User: The target is a two-component response regulator from Rhodovulum sp. PH10, possibly one domain of it: MARILVIDDDELVRTSLRVLLETEGHELVLVENGRAGLASAGATPFDLVICDVFMPEMDGFETIRALHRRHPSLPVLVMSGNRIERTGAPAPDFLRMAVDLGAVGSLRKPLQASEILAAVARCLAVRPGPAT

The starting binder is a nanobody: QVKLEESGGGLVQAGGSLRLSCAASERISGDYMMAWFRQAPGAEREFVAVIRSTTGSIYYADSVKGRFTISRDNAKVTVYLQMNNLKREDTAVYFCAVLIFIRTGSRNSYYEYWGQGTQVTVSS

The predicted pose of the binder on its target:
């Protein structure tokens, strides 16, 4: 069981993640923008943040950098938008930037349940557990 | 299809300067990011700098902060990278990339385009 902050401006995504992760026994706090996300992370402790990088007001990259600076041991897993087209040289994708800014991994929408559960489990397994 | 063309790479001595340019083949309106990444021999591609069209937000990798400046042309979809005080560890192929954001209702989607890269070599 973990306490997870979800930051995504898409209500369908927030609802889908709540249903999926609460069924696995996690407690979720869901917010729709980076400002609310930073406020929540400052108010109560979390074990993981799941953050969309393509938000309109405060973009997710700015949010990731702020979370990492303020809470360096809090893992942040990013979600990207739905990629319509990719052309050019073969390379690690654009989401590599999120890792360089402090995220621990990324997921691309549309999200599959097994991929989410595996990524969440991996993020929770590597962090120092709650003492006691 | 948007094509990106980088230019301005070359050989330069340590401490020197170069200016990279990246031009899009077509006009891009609305919300997009243009970024520079680099890949040294035997390394993974890493982020260098990014600028967002709508907010004007700029981010730099820690390794280049204070030495590199990203900017864009008001009239075109063209991005520049001014590289000052170059070091041997800055040697890499530099790639331009653009993300073009599309919203359909609350759904966030994007196009991702990359250039072919331009070589920057810092000697001495």
């Amino acid at each position: 069981m973990a306490r997870i902050l979800v930051i995504d401006d898409d209500e369908l995504v927030r609802t889908s993640l709540r249903v999926l992760l609460e069924t696995e026994g996690h407690e979720l706090v869901l917010v729709e923008n980076g400002r609310a996300g930073l406020a929540s992370a400052g108010a109560t402790p979390f074990d993981l943040v799941i953050c969309d990088v393509f938000m309109p007001e405060m973009d997710g990259f700015e949010t990731i950098r702020a979370l990492h600076r303020r809470h360096p041991s809090l893992p942040v897993l990013v979600m990207s938008g739905n990629r319509i087209e990719r052309t050019g040289a073969p390379a690690p994708d654009f989401l590599r930037m999120a890792v360089d800014l402090g995220a621990v991994g990324s997921l691309r929408k549309p999200l599959q349940a097994s991929e989410i559960l595996a990524a969440v489990a991996r993020c929770l397994a590597v962090r120092p557990g709650p003492a006691t | 299809q948007v094509k990106l063309e980088e230019s301005g790479g070359g050989l330069v001595q340590a401490g020197g300067s170069l200016r990279l340019s990246c031009a899009a083949s077509e006009r891009i309106s609305g919300d997009y990011m243009m970024a520079w990444f680099r890949q040294a021999p035997g390394a993974e591609r890493e982020f260098v700098a990014v600028i967002r069209s709508t907010t004007g937000s700029i981010y730099y990798a820690d390794s280049v902060k204070g030495r590199f400046t990203i900017s864009r042309d008001n009239a075109k979809v063209t991005v520049y990278l001014q590289m000052n005080n170059l070091k041997r560890e800055d040697t890499a192929v530099y790639f331009c990339a653009v993300l073009i954001f599309i919203r359909t209702g609350s759904r966030n989607s994007y196009y991702e385009y990359w250039g072919q890269g331009t070589q920057v070599t810092v000697s001495s």

Where do they meet?

Advisor: The nanobody covers the target's helical residues around Phe61, Glu62, Phe94 and Met97, acidic loops near Asp10 and Asp59, and the stretch from Gly81 to Thr87. Numbering is sequential along each chain, not an antibody scheme. Structures and effects on binding are all computed, not measured.

User: Mutations are in the binder, and the partners I name are the target's. Round 1 changes methionine 33 to glutamate, tyrosine 59 to arginine and tyrosine 113 to serine. Met33 touches Phe61 and Phe94, Tyr59 touches Glu62 and Arg65, and Tyr113 contacts Glu85 and Thr87. What happens to affinity?

Advisor: Predicted affinity falls. No reliable pose emerges, so the cause is unclear, though burying glutamate against aromatic rings could be costly.

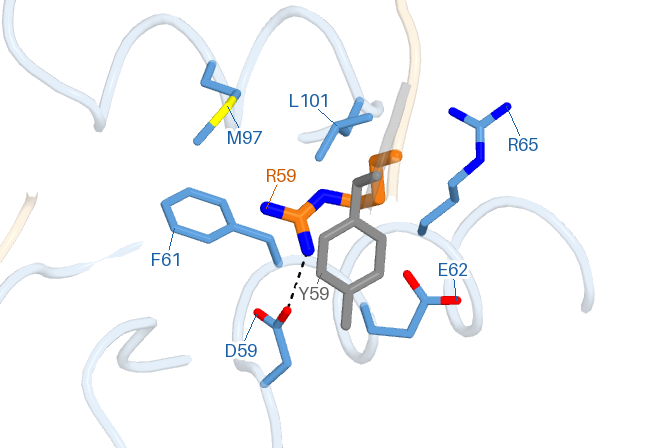
Tyrosine 59 to arginine near the target's Glu62 and Arg65, with the old side chain gray, the new orange and target residues blue. Only one of the repeated predictions is pictured each time, with dashes for its possible hydrogen bonds; some don't hold up in repeat predictions, and the text doesn't count them.

User: Round 2 changes serine 109 to threonine in CDR3, where the serine lies against Asn82 and Ile84. Which way does affinity shift?

Advisor: Downward, by prediction. The model cannot place this binder with confidence, so crowding by threonine's branch is only a guess.

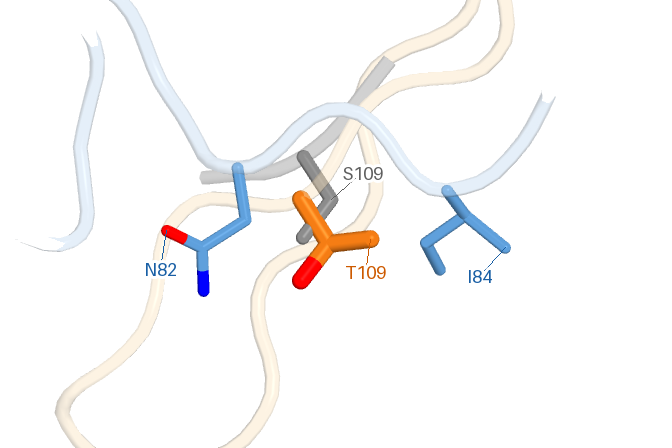
Serine 109 to threonine beside the target's Asn82 and Ile84.

User: Round 3 pairs isoleucine 102 to leucine with serine 109 to asparagine. Both old residues touch Ile84. Is affinity enhanced?

Advisor: No, it is predicted to diminish. The pose is again uncertain, and neither mutation can be singled out. The starting design remains the current lead.

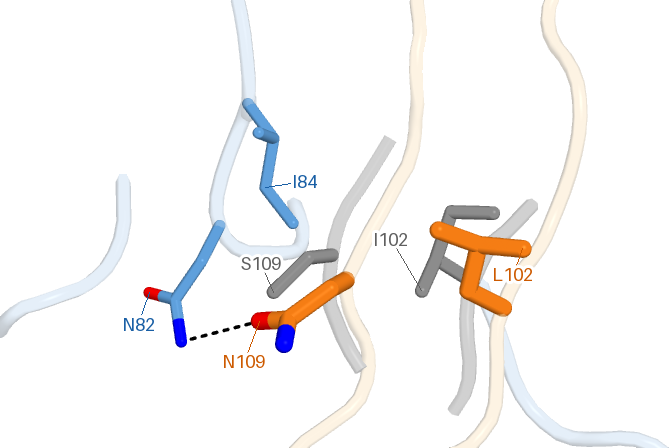
Serine 109 to asparagine and isoleucine 102 to leucine near the target's Asn82 and Ile84.

User: Round 4 changes methionine 33 to tyrosine, at the CDR1 position against Phe61 and Phe94. Is this a stronger binder?

Advisor: Yes, predicted stronger, and it becomes the current lead. Tyr33 keeps both contacts, reaches the target's Phe54 and hydrogen-bonds to its Asp59. A ring with a hydroxyl probably suits an aromatic patch with an acidic rim.

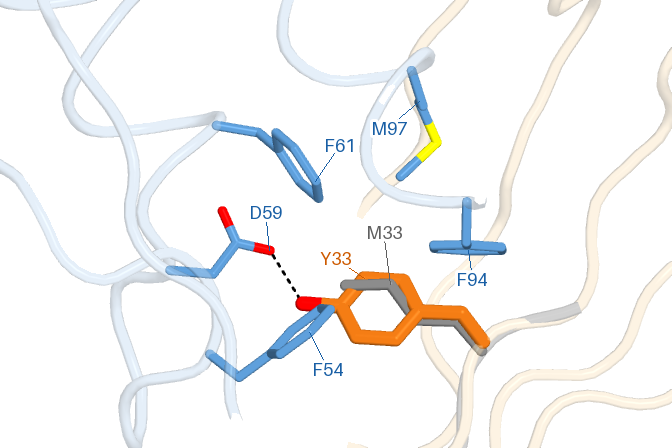
Methionine 33 to tyrosine among the target's Phe54, Asp59, Phe61 and Phe94.

User: Round 5 combines tyrosine 59 to tryptophan, serine 109 to asparagine and tyrosine 111 to lysine. Tyr59 now contacts Asp59, Phe61 and Leu101, Ser109 touches Asn82 and Ile84, and Tyr111 touches Ile84 and Arg86. Good or bad for binding?

Advisor: Good, in the prediction, and all three carry forward. Trp59 spans the target's Phe61, Glu62, Arg65 and Leu101, Asn109 bonds to Asn82's backbone, and Lys111 forms a salt bridge with Glu85. Broader packing and charge pairing may both help.

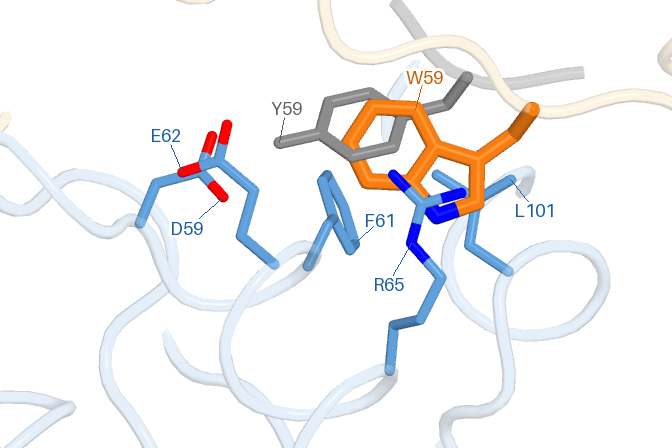
Tyrosine 59 to tryptophan by the target's Phe61, Glu62, Arg65 and Leu101.

User: Round 6 changes threonine 55 to isoleucine and isoleucine 58 to leucine in CDR2. Thr55 hydrogen-bonds to Glu62, and Ile58's backbone to Arg65. What happens to affinity?

Advisor: Predicted affinity falls sharply. Leu58 preserves the backbone bond, but Ile55 only grazes the target's Glu57 and Glu62. Losing a hydroxyl beside a carboxylate is the likelier cause, though it isn't isolated.

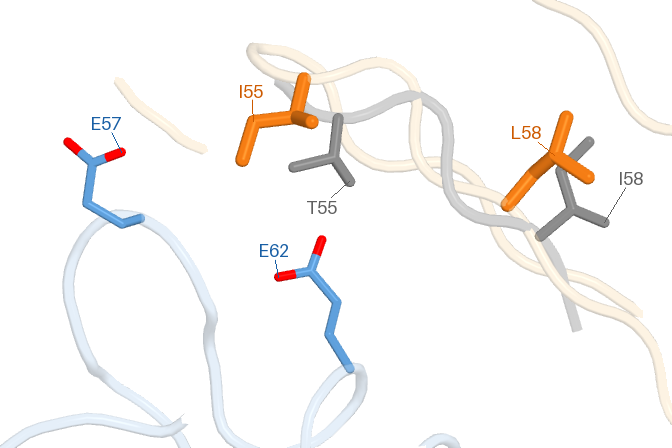
Threonine 55 to isoleucine and isoleucine 58 to leucine, with the target's Glu57 and Glu62.

User: Round 7 changes arginine 52 to histidine, phenylalanine 101 to tyrosine and tyrosine 110 to glutamate. Arg52 forms salt bridges with Asp59 and Glu62, and Phe101 touches Phe54. Tyr110 lies against Phe54, Leu95 and Gly81 through Arg83. Which way does affinity move?

Advisor: Steeply downward, the model predicts. His52 loses both salt bridges, while Tyr101 still meets Phe54. Glu110 gains a salt bridge to the target's Arg108 but sheds most of the ring's packing. Either loss could be responsible.

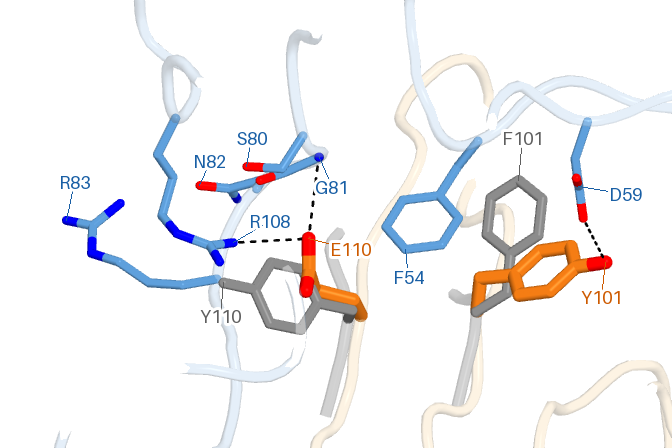
Tyrosine 110 to glutamate and phenylalanine 101 to tyrosine near the target's Phe54, Arg83 and Arg108.

User: Round 8 changes asparagine 109 to glutamine. The asparagine touches Ile84 and bonds to Asn82's backbone. Is affinity enhanced over the current lead?

Advisor: No, it is predicted to be comparable, so Asn109 stays. Gln109 touches only Ile84, suggesting that the hydrogen bond is dispensable.

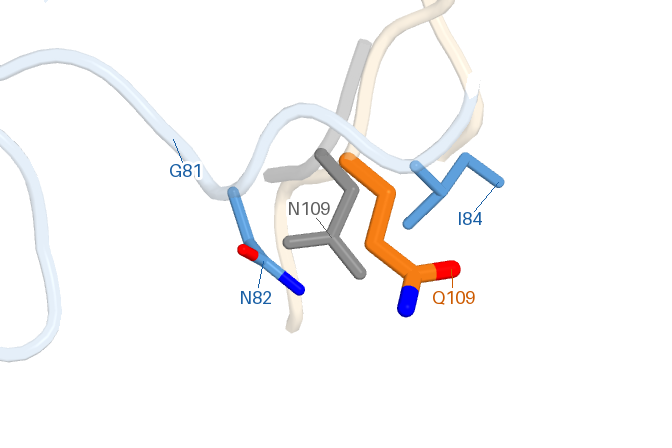
Asparagine 109 to glutamine beside the target's Asn82 and Ile84.

User: Round 9 changes tryptophan 59 to tyrosine, asparagine 109 to glutamate and lysine 111 to leucine. Trp59 covers Phe61 and its neighbors, Asn109 bonds to Asn82, and Lys111 pairs with Glu85. Is this a stronger binder?

Advisor: No, predicted much weaker. Tyr59 keeps the packing partners and adds hydrogen bonds, but Glu109 and Leu111 touch only Ile84. Removing a positive charge and adding a negative one probably suits this acidic surface poorly.

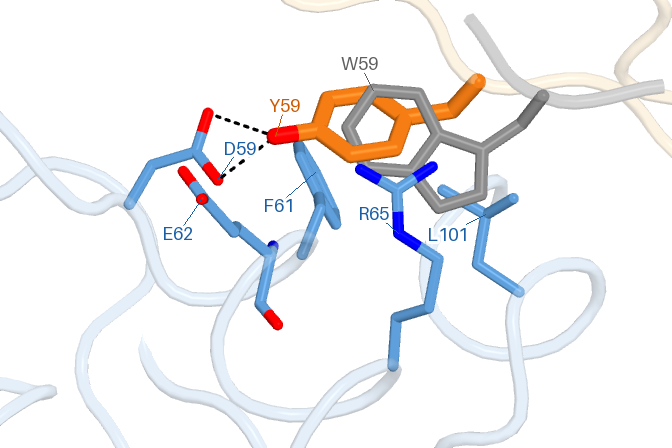
Tryptophan 59 to tyrosine near the target's Asp59, Phe61 and Glu62.

User: Round 10 brings serine 57 to asparagine, phenylalanine 101 to glutamate and isoleucine 102 to arginine. Ser57 hydrogen-bonds to Glu62, Phe101 touches Phe54, and Ile102 touches Ile84. Good or bad?

Advisor: Neither, as modelled, so none is kept. Asn57 maintains the bond, although the binder's Arg52 and Thr55 lose theirs to Glu62. Glu101 still meets Phe54, and Arg102 finds no stable partner. These positions seem tolerant, unless the effects cancel.

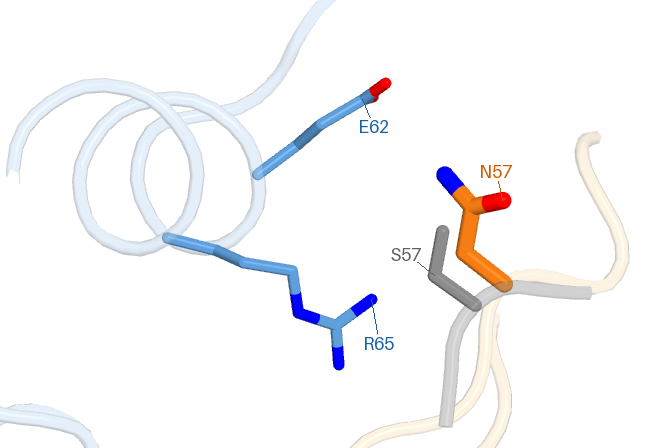
Serine 57 to asparagine by the target's Glu62 and Arg65.

User: Round 11 changes phenylalanine 101 to tyrosine and serine 106 to arginine. Phe101 rests on Phe54, and Ser106 just brushes Asp10. What happens to affinity?

Advisor: Predicted affinity rises, and both join the current lead. Tyr101 stays on Phe54, while Arg106 settles against the target's Asp10. Positive charge there may help, but no salt bridge appears and neither mutation is tested alone.

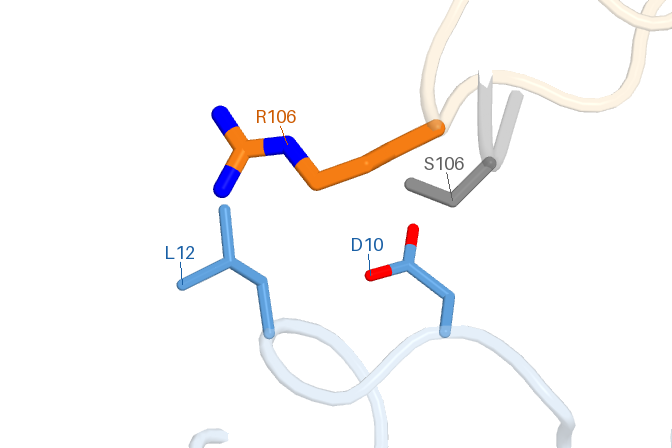
Serine 106 to arginine near the target's Asp10 and Leu12.

User: Round 12 changes arginine 106 to tryptophan and glutamate 112 to histidine. Arg106 touches Asp10. Glu112 forms salt bridges with Arg83 and Arg86, and backbone bonds with Glu85 and Thr87. Which direction does affinity take?

Advisor: Far downward, by prediction. Trp106 touches the target's Asp10 and Leu12, but His112 loses all those bonds and moves to Ala91 and Pro92. Losing that anchor is the likelier explanation.

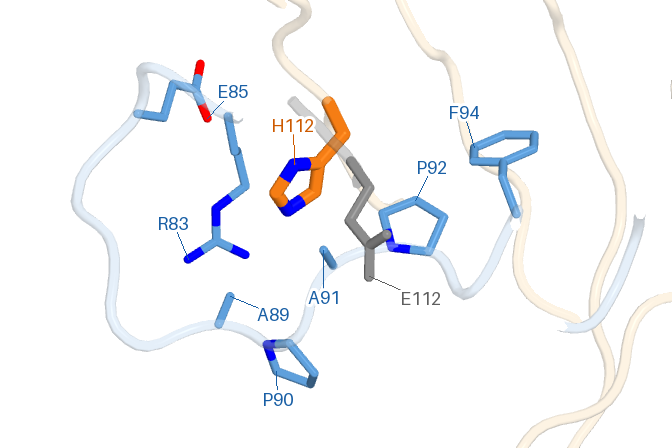
Glutamate 112 to histidine near the target's Arg83, Glu85, Ala91 and Pro92.

User: Round 13 changes serine 57 to valine, where the serine hydrogen-bonds to Glu62. Is affinity enhanced?

Advisor: No, it is predicted to be greatly diminished. Val57 touches Glu62 but cannot bond to it, and the binder's Arg52 and Thr55 lose their bonds there too. They also did with asparagine, which was tolerated, so position 57 itself probably needs a hydrogen-bond donor.

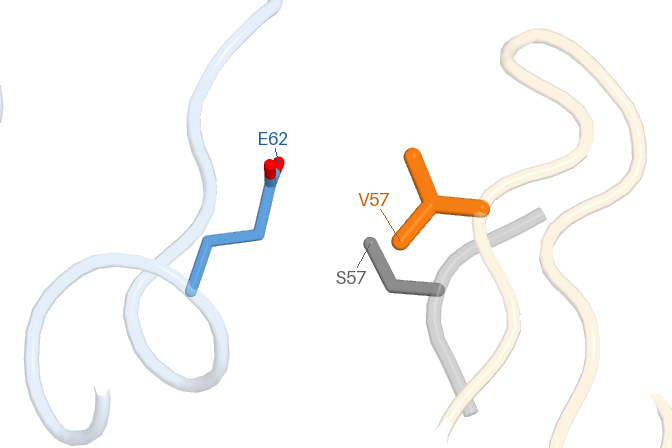
Serine 57 to valine beside the target's Glu62.

User: Round 14 changes tyrosine 101 to isoleucine, at the contact with Phe54. Is this a stronger binder?

Advisor: Yes, predicted stronger, and it becomes the current lead. Ile101 still meets Phe54. Nearby, the binder's Ile102 regains Ile84, and Arg103 trades its salt bridge with Asp9 for contacts with Pro56 and Phe54's backbone. The smaller side chain may let CDR3 settle better.

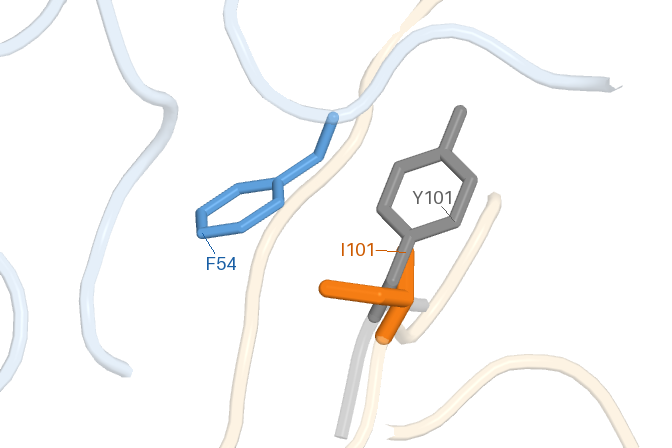
Tyrosine 101 to isoleucine against the target's Phe54.

User: Round 15 changes tryptophan 59 to tyrosine, asparagine 109 to serine and lysine 111 to tyrosine. The outgoing residues contact the Phe61 patch, Asn82 and Glu85, respectively. Good or bad?

Advisor: Bad, according to the model, so they are dropped. Tyr59 gains hydrogen bonds, but Ser109 loses the bond to Asn82 and Tyr111 the salt bridge to Glu85. This reverses round 5 and supports that trio as a group.

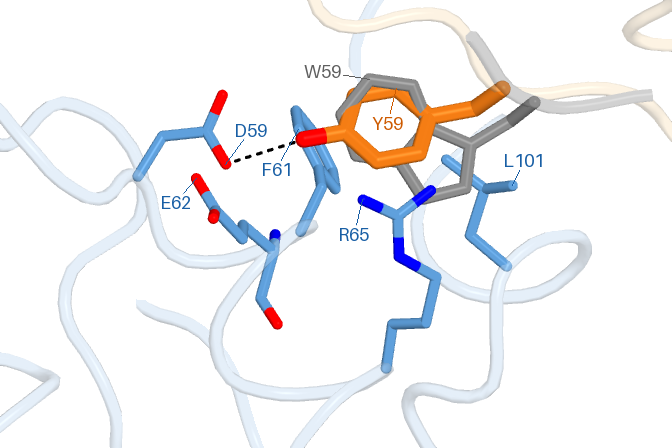
Tryptophan 59 to tyrosine among the target's Asp59, Phe61, Glu62 and Leu101.

User: Which design is best overall?

Advisor: The round 14 design, predicted to bind far better than the start, with a confidently modelled interface. It carries Tyr33, Trp59, Ile101, Arg106, Asn109 and Lys111: QVKLEESGGGLVQAGGSLRLSCAASERISGDYYMAWFRQAPGAEREFVAVIRSTTGSIWYADSVKGRFTISRDNAKVTVYLQMNNLKREDTAVYFCAVLIIIRTGRRNNYKEYWGQGTQVTVSS

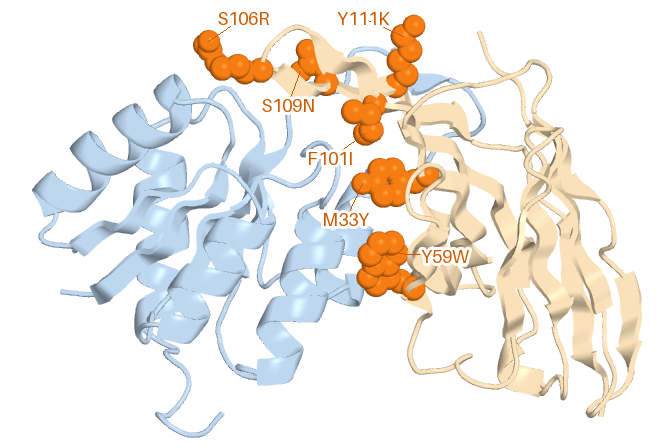
The final complex, with the target pale blue, the binder pale orange and side chains that differ from the start as orange spheres.

User: What does this target want from a binder?

Advisor: The predictions favor tyrosine at binder position 33, between the target's Phe54 and Asp59, isoleucine at 101 against Phe54, and a hydrogen-bond donor at 57 for Glu62. Those preferences rest on single mutations.

Combined mutations suggest keeping Arg52 and Thr55 by Glu62, Trp59 over Phe61, and Arg106 and Lys111 beside target acids. They also support Tyr110 and Glu112, which hold the target's Gly81 to Thr87 stretch through backbone bonds, packing and salt bridges. Position 109 accepts asparagine or glutamine.

The predictions argue against threonine at 109, hydrophobic replacements for the donors around Glu62, and giving up the charges at 52, 111 or 112.